We start with an antibody Fv, modelled against a 4-oxalocrotonate tautomerase-like domain-containing protein, where it sits across a helix and the stretch that follows. Every structure and binding effect here is a computed guess, presumably reasonable, and none has been measured.

Here is the target: MPLMFLHYTEGAFTKSALDSVAQRLMYDSEELEKIPATPFNLSTNWIYTHEYPTSAMYHSGRTGGGRHFITLEINVITGGYSATTKTEFIKRATDAIAEFGKLPEGEPRRVYVVMREVAEANWGFDGKTINLEELRGSTDESIKPL

And here is the starting design, numbered sequentially along each chain: VH: QVQLQESGPGLVKPSETLSLTCTVSGGAVGDVVYLWGWIRQPPGKGLEWIGSIIGKRITFYNPSLKSRVTISVDTSKNQFSLKMNSMTAADTAVYYCARGSALLGGGGGGGPLGAFAYWGQGTLVTVSS VL: QSALTQPPSVSGAPGQRVAISCTGSSANIGDDYYVHWYQQLPRTAPKLLIYGNNKRPSGVPDRFSGSQSGTSASLVITGLQPEDEADYFCQSLGDFFFNSVFGTGTKVTVL

Modelled complex:
């Protein structure tokens, strides 16, 4: 059930690469959250993408850093991810972004992965707050996806 | 090159559990870019998809079989497995393991989403007393 | 379980054109769903022949082509050869993500 926002500068991804990285982020985040992979539960994983003109990206207070500045923001339910699981997701997400964005080798990857924990009471869907225990017990594969 | 090989018993008694393993060379079984599937074919009949797995936990099962099917992964051996409970004579078939792509872009996996580009040779499983 | 509907058999003389239909519903064949095709020679594993409606893997002759329109897909074989005598299966996603569904199968006979 993670909610993600992928920010990148123009030219960082081809359309095919963007599709692949978005799917990989969905699969990795769902696998690590350990909620049953029903059609409905998978359909609650959303990624919004935003492409920025290179002139809108500032690095050290200036523009012109090129197309390799990428930030993934991910909201997760408090208690859904352990410290170990967060470390693993950050690694997998960075690896996927670097691969499909063709980031330069031999230097630090210009990728932030920022994970936010959101308490159940602060996360609404369909006008109701969510419950992690209910989600982890939700095995009915007949519920239609969104 | 990618190679898949089914292994397991060729004969299973009615009501017992079938266990099959697919050993893979070429592609990490736990990598979420690949779709690992089981498909069966009763003698003289068509193909029936049993189920698939992405990564270690994302499973998809044929609704008509899901109550008695489990697909799992062993990343240390680069294998994925099928368990099917309560076998009957109707379950006699050739069982195939296969690799497909989990990605829309169809990188390296032999095509876009859900296409199975690599197949094992198949193993005949007969259910008989 | 829903199966995609295919004719049980089609036939043609060498050099002729044959077409195999694959009919589903909007839930499994449409704009957001890909249709794949497999060739199965006697006593062998299926081989991916067409993927993504109309793309050929390396090594598949260009006399094989695929298309999709509405809730139907089609495999066309032009210049039919004796080695094309096989069973052909379509496949698409089912009602849920990677829930695959295979067609009923079509036997192609070369006269």
């Amino acid at each position: 059930m993670p909610l993600m926002f992928l920010h990148y500068t123009e030219g960082a991804f081809t359309k095919s690469a963007l599709d692949s990285v978005a799917q990989r982020l969905m699969y990795d985040s769902e696998e690590l959250e350990k909620i049953p992979a029903t059609p409905f539960n998978l359909s609650t994983n959303w990624i919004y993408t935003h492409e920025y003109p290179t002139s809108a990206m500032y690095h050290s207070g200036r523009t012109g850093g090129g197309r390799h500045f990428i930030t993934l923001e991910i909201n997760v339910i408090t208690g859904g991810y352990s410290a170990t699981t967060k470390t693993e997701f950050i690694k997998r997400a960075t690896d996927a972004i670097a691969e499909f964005g063709k980031l330069p080798e031999g230097e630090p990857r210009r990728v932030y992965v920022v994970m936010r924990e959101v308490a159940e009471a602060n996360w609404g869907f369909d006008g109701k707050t969510i419950n992690l225990e209910e989600l982890r017990g939700s095995t009915d594969e007949s519920i239609k996806p969104l | 090159q990618v190679q898949l090989q089914e292994s397991g018993p060729g004969l299973v008694k009615p009501s017992e559990t079938l266990s099959l393993t697919c050993t893979v060379s070429g592609g990490a079984v736990g990598d979420v870019v690949y779709l690992w599937g089981w498909i069966r074919q009763p003698p003289g009949k068509g193909l029936e998809w049993i189920g698939s797995i992405i990564g270690k936990r994302i499973t998809f099962y044929n609704p008509s079989l899901k109550s008695r099917v489990t697909i799992s992964v062993d990343t240390s051996k680069n294998q994925f497995s099928l368990k099917m409970n309560s076998m009957t004579a109707a379950d006699t078939a050739v069982y195939y393991c296969a690799r497909g792509s989990a990605l829309l872009g169809g990188g390296g996996g032999g095509g876009p989403l859900g296409a199975f580009a690599y197949w094992g040779q198949g193993t005949l499983v007969t259910v008989s007393s | 379980q829903s199966a995609l509907t295919q004719p049980p058999s089609v036939s043609g003389a060498p050099g002729q054109r044959v077409a195999i239909s694959c009919t589903g519903s909007s839930a499994n064949i449409g704009d957001d769903y890909y249709v794949h095709w497999y060739q199965q020679l006697p006593r062998t594993a299926p081989k991916l022949l067409i993927y993504g409606n109309n793309k050929r893997p390396s090594g598949v002759p260009d006399r094989f082509s695929g298309s999709q329109s509405g809730t139907s897909a089609s495999l066309v074989i032009t210049g039919l050869q004796p080695e094309d005598e096989a069973d052909y299966f379509c496949q698409s996603l089912g009602d849920f993500f990677f829930n695959s569904v295979f067609g009923t199968g079509t036997k192609v006979t070369v006269l």

Residues marked VH or VL are the binder's, and all others are the target's. Y27 is surrounded by VH V32, I54, I58 and A102 and by VL F98. Nearby, VH D31 forms a salt bridge with R24, while CDR-H2 reaches E31 and CDR-H3 reaches Q23. We compare each mutant with the parent, the best design so far.

We begin with VH K56N and VH F60Y, and the predicted grip loosens. In the parent, VH K56 makes a backbone hydrogen bond to E31, and VH F60 rests on L42. The mutant has no reliable pose, so we cannot tell whether the shorter side chain or the added hydroxyl is responsible.

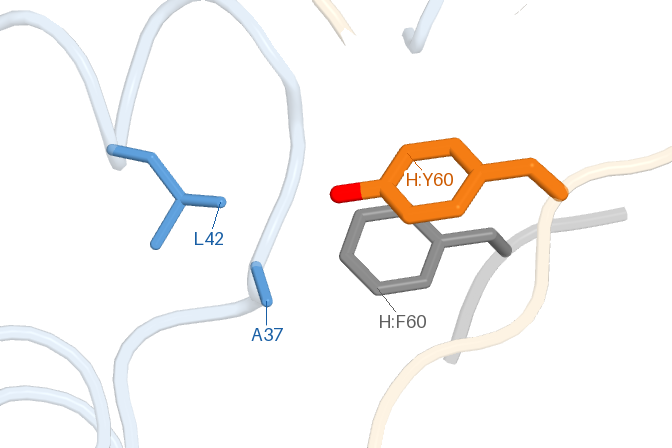
VH F60Y near A37 and L42, with the old side chain gray, the new one orange and the target's residues blue. These views use one predicted model apiece and draw its polar contacts as dashes; only those that persist from model to model count as bonds in the text.

After VH V33N, the binder is predicted to hold on more tightly. Valine only leans against R24, whereas asparagine also hydrogen-bonds to it, a natural pairing of amide and guanidinium. VH L103 gains contact with R24 too, and the VH D31 salt bridge goes. The trade appears worthwhile, and this becomes the parent.

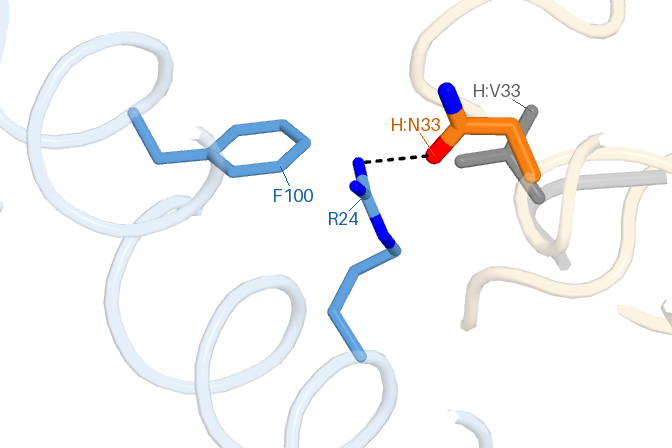
VH V33N with R24 and F100.

VH I54R with VH L104R computes as strongly negative for binding. The isoleucine lies against Y27, and the leucine against Q23, which its backbone also hydrogen-bonds. Long, charged replacements may fit these spots badly, but we have no dependable pose to check.

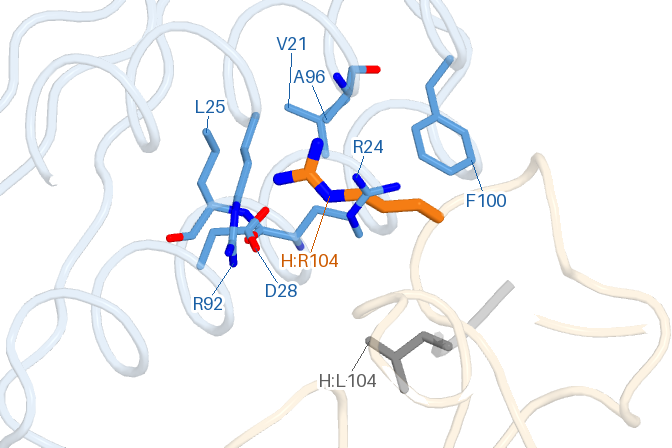
VH L104R, laid onto the parent's pose, with target residues including R24, D28 and F100.

Modelling VH I54M with VH T59S suggests much poorer binding. VH T59 only grazes A37, so suspicion falls on swapping the branched isoleucine at Y27 for a flexible methionine. It remains a suspicion, since the edits come together and the pose is uncertain.

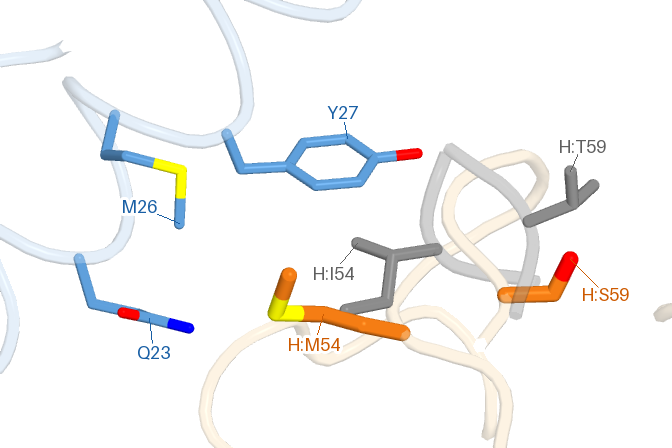
VH I54M and VH T59S with Q23, M26 and Y27.

We alter the parent by VH L104F and VL F96Y, and its predicted grip loosens greatly. One edit puts a ring beside Q23, and the other adds a hydroxyl to a ring resting on nonpolar P39 and L42. Either could be costly, and the mutant finds no convincing placement.

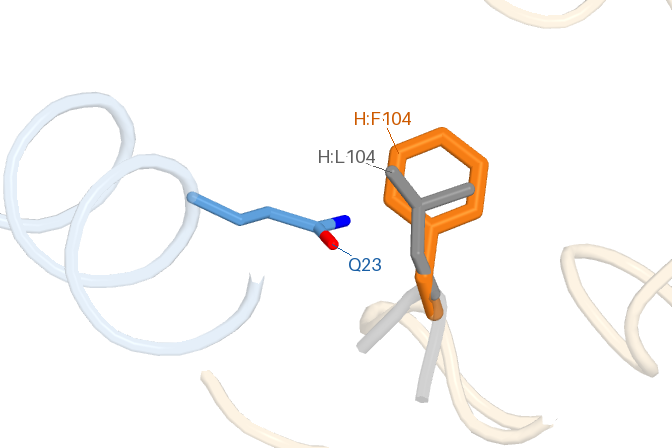
VH L104F with Q23.

After VH K56T, the binder is expected to hold more tightly. You might expect lysine to suit E31, but its hydrogen bond comes from the backbone. Threonine keeps that bond and adds one through its hydroxyl. Next door, VH R57 gains hydrogen bonds to the backbone of E30 and I35, and VH I58 reaches L42. We carry this edit forward.

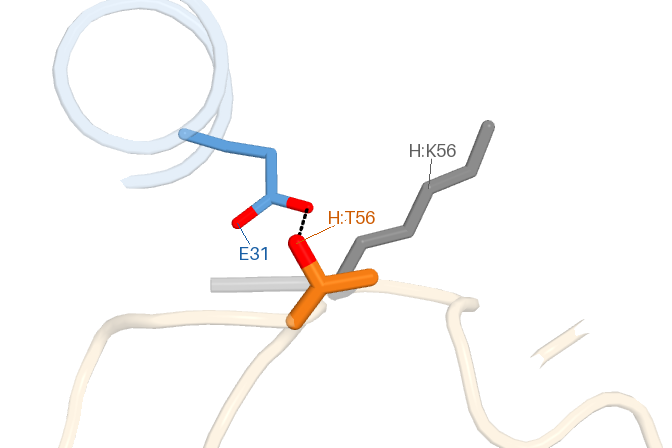
VH K56T with E31.

VH L103E comes out strongly negative for predicted binding. Glutamate near R24 sounds attractive, but the leucine it replaces packs against that arginine, and the mutant has no trustworthy pose. Probably this spot needs nonpolar contact more than an opposite charge.

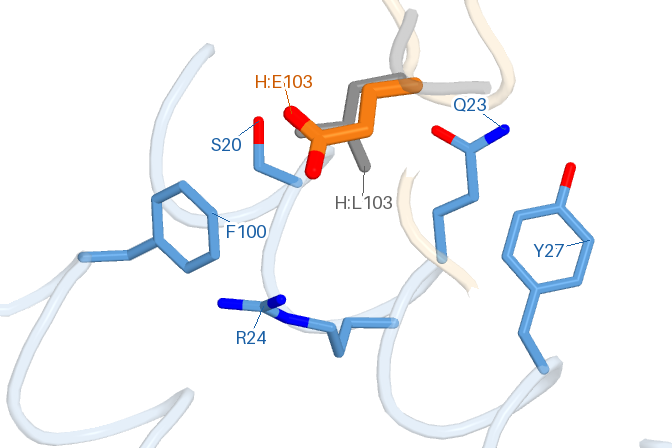
VH L103E with S20, Q23, R24, Y27 and F100.

Modelling VH I54L, VL F96R and VL F97Y together points to much poorer binding. The parent has VH I54 on Y27 and VL F96 on P39 and P145, while VL F97 makes no lasting contact. Prolines tend to suit an aromatic partner better than a charged one, but with no settled pose we cannot apportion the loss.

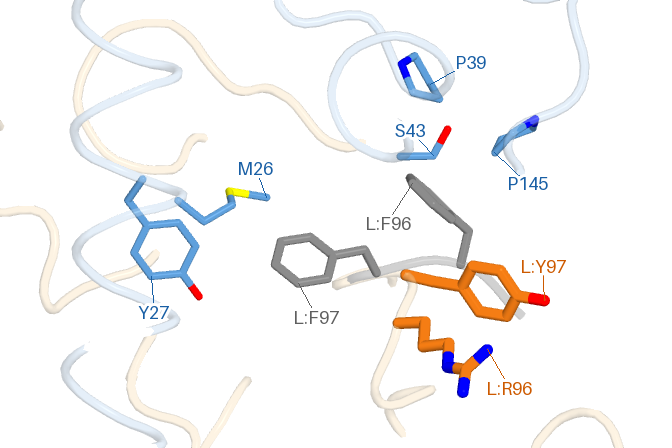
VL F96R and VL F97Y, laid onto the parent's pose, with target residues including P39, S43 and P145.

Now we make VH I58Y, and the computed grip loosens sharply. Isoleucine nestles among Y27, E30 and L42, whereas tyrosine leaves the pose in doubt. Its ring is plausibly too large for the space.

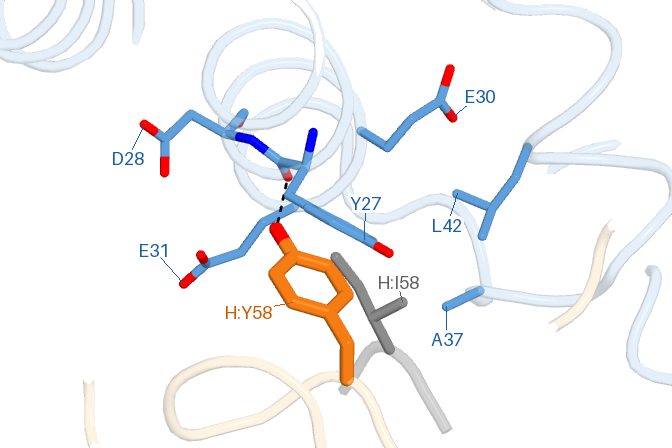
VH I58Y with target residues including Y27, E30 and L42.

After VH N33T and VL L93G, the binder is predicted to hold more loosely. Threonine touches R24 but loses the hydrogen bond, echoing the original valine. VH L103 moves from R24 to Y27, and VH L104 loses contact with D19. The missing bond is a likely cause, though VL position 93, off the interface in both designs, could act indirectly.

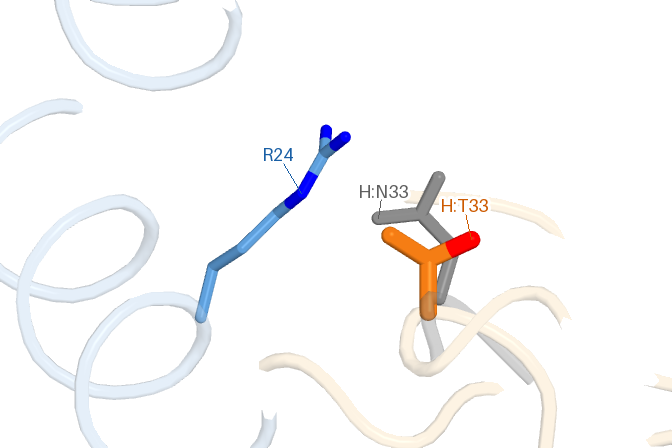
VH N33T with R24.

VH L104G with VL D95K computes as positive for binding. Glycine gives up leucine's contacts with D19 and Q23 but keeps the backbone hydrogen bond to Q23, so that side chain seems dispensable. Neither residue at VL position 95 holds a contact with the target. The contacts leave the gain unexplained, and both edits enter the parent.

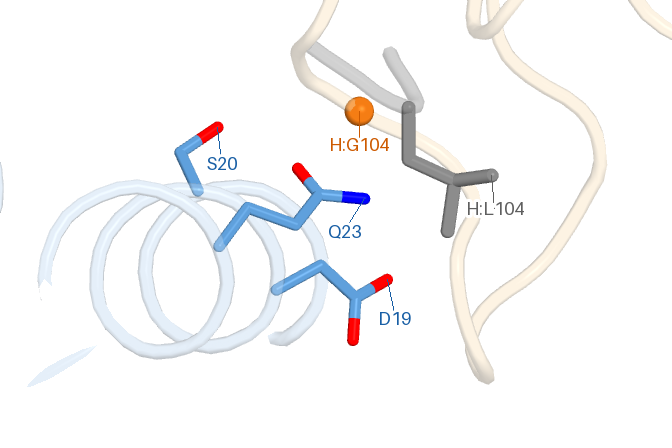
VH L104G with D19, S20 and Q23.

Modelling VH G30R, VH G106D and VL F98L suggests better binding. VH position 30 stays off the interface, and VL L98 lies against Y27 as the phenylalanine did. VH D106 only brushes D19, where glycine made a backbone hydrogen bond. Nothing here accounts for the improvement, but all three edits go forward.

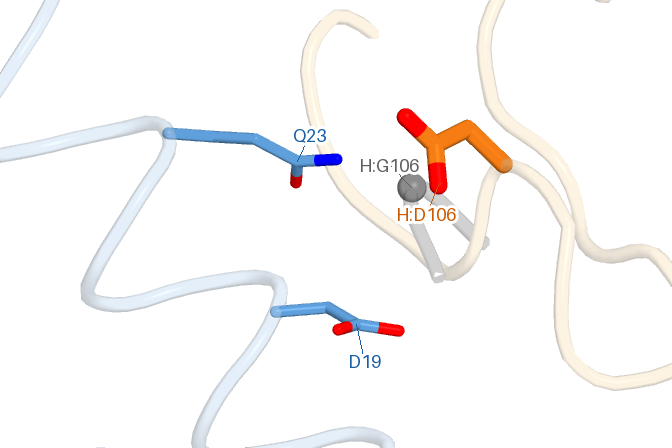
VH G106D with D19 and Q23.

We change the parent by VL L93V, and the predicted grip loosens. Neither side chain steadily touches the target. Yet VH R57 exchanges its hydrogen bonds to the backbone of E30 and E33 for one to K34, and VH I58 leaves E30. The effect looks indirect, perhaps through how the loops support each other.

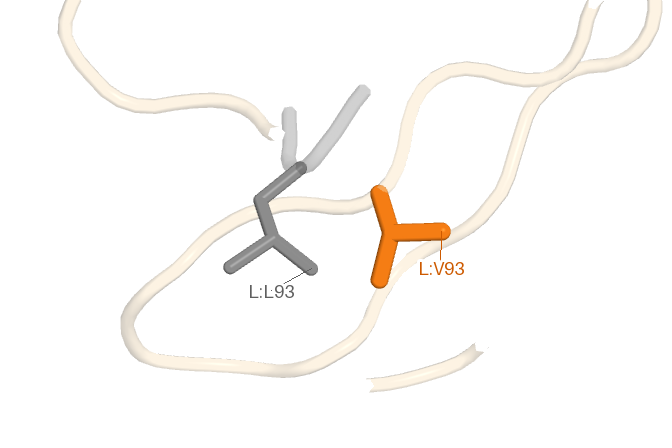
VL L93V, with no target residue close enough to draw.

After VH I54L, VH I58R and VH F60A, the binder is expected to hold far more loosely. These edits reshape a contact with Y27, put a charge among Y27, E30, E31 and L42, and remove a ring that skims L42. No clear pose emerges. Crowding at VH position 58 would fit the tyrosine result, but it isn't isolated here.

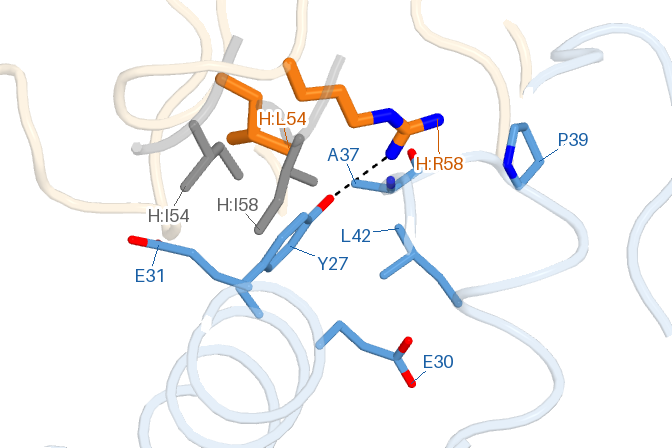
VH I58R and VH I54L with target residues including Y27, E30, E31 and L42.

VH R57K computes as about flat for binding. Like arginine, lysine hydrogen-bonds to the backbone of E30, E33 and I35 and lies against E31. It adds a backbone bond to E31 and contact with A37, to no clear benefit. Either long, positive donor seems to serve, and the parent keeps arginine.

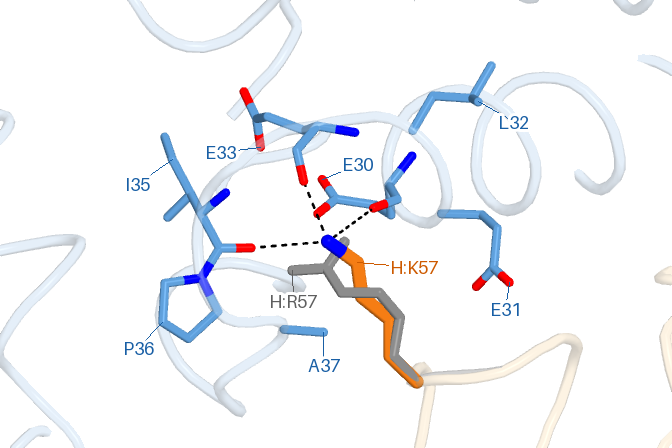
VH R57K with target residues including E30, E31, E33 and I35.

Modelling VH I54V with VH L113I suggests essentially unchanged binding. Valine still meets Y27, VH position 113 still only grazes Q23 and Y27, and VH L103 gains contact with Y27. Valine shares isoleucine's branching next to the backbone, which may be why it is tolerated. The parent stays.

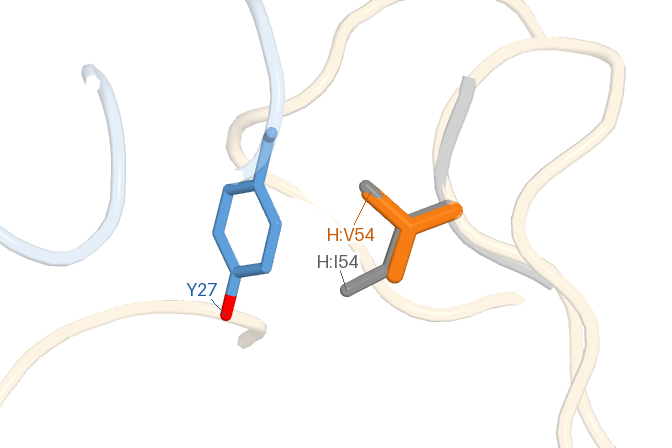
VH I54V with Y27.

So our best design carries G30R, V33N, K56T, L104G and G106D in VH, and D95K and F98L in VL. It is predicted to bind far better than the start, with a confidently modelled interface.

Here is its sequence: VH: QVQLQESGPGLVKPSETLSLTCTVSGGAVRDVNYLWGWIRQPPGKGLEWIGSIIGTRITFYNPSLKSRVTISVDTSKNQFSLKMNSMTAADTAVYYCARGSALGGDGGGGGPLGAFAYWGQGTLVTVSS VL: QSALTQPPSVSGAPGQRVAISCTGSSANIGDDYYVHWYQQLPRTAPKLLIYGNNKRPSGVPDRFSGSQSGTSASLVITGLQPEDEADYFCQSLGKFFLNSVFGTGTKVTVL

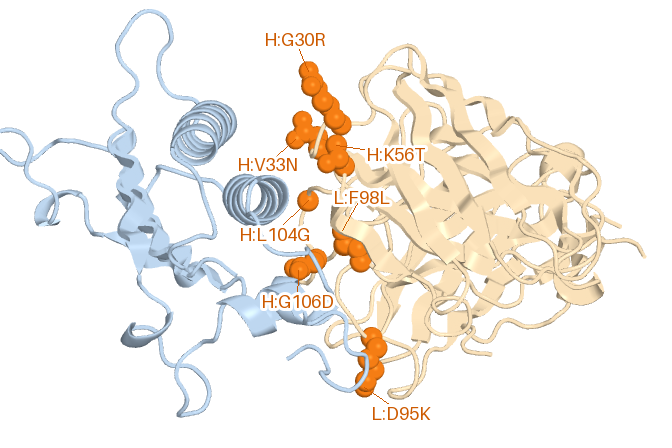
The final complex, with the target pale blue, the binder pale orange and side chains that differ from the start as orange spheres.

What does this target want? The predictions favor nonpolar side chains around Y27, supplied by VH V32, I54, I58 and A102 and by VL L98. Isoleucine suits VH position 58, and isoleucine or valine suits VH position 54. At R24, they favor a hydrogen-bonding amide at VH position 33 and leucine at VH position 103. E31 is served by a small hydroxyl at VH position 56, and the backbone of E30, E33 and I35 by arginine or lysine at VH position 57. Q23 appears content with a backbone bond from VH G104, while the rings of VL F96 and F97 cover the patch of P39, L42, S43 and P145.

The predictions argue against tyrosine at VH position 58, glutamate at VH position 103, and shortening VL L93, even though it lies off the interface. More tentatively, since these edits only came in combinations, they discourage arginine, methionine or leucine at VH position 54, arginine at VH position 58, bulkier residues at VH position 104, and polar replacements for VL F96.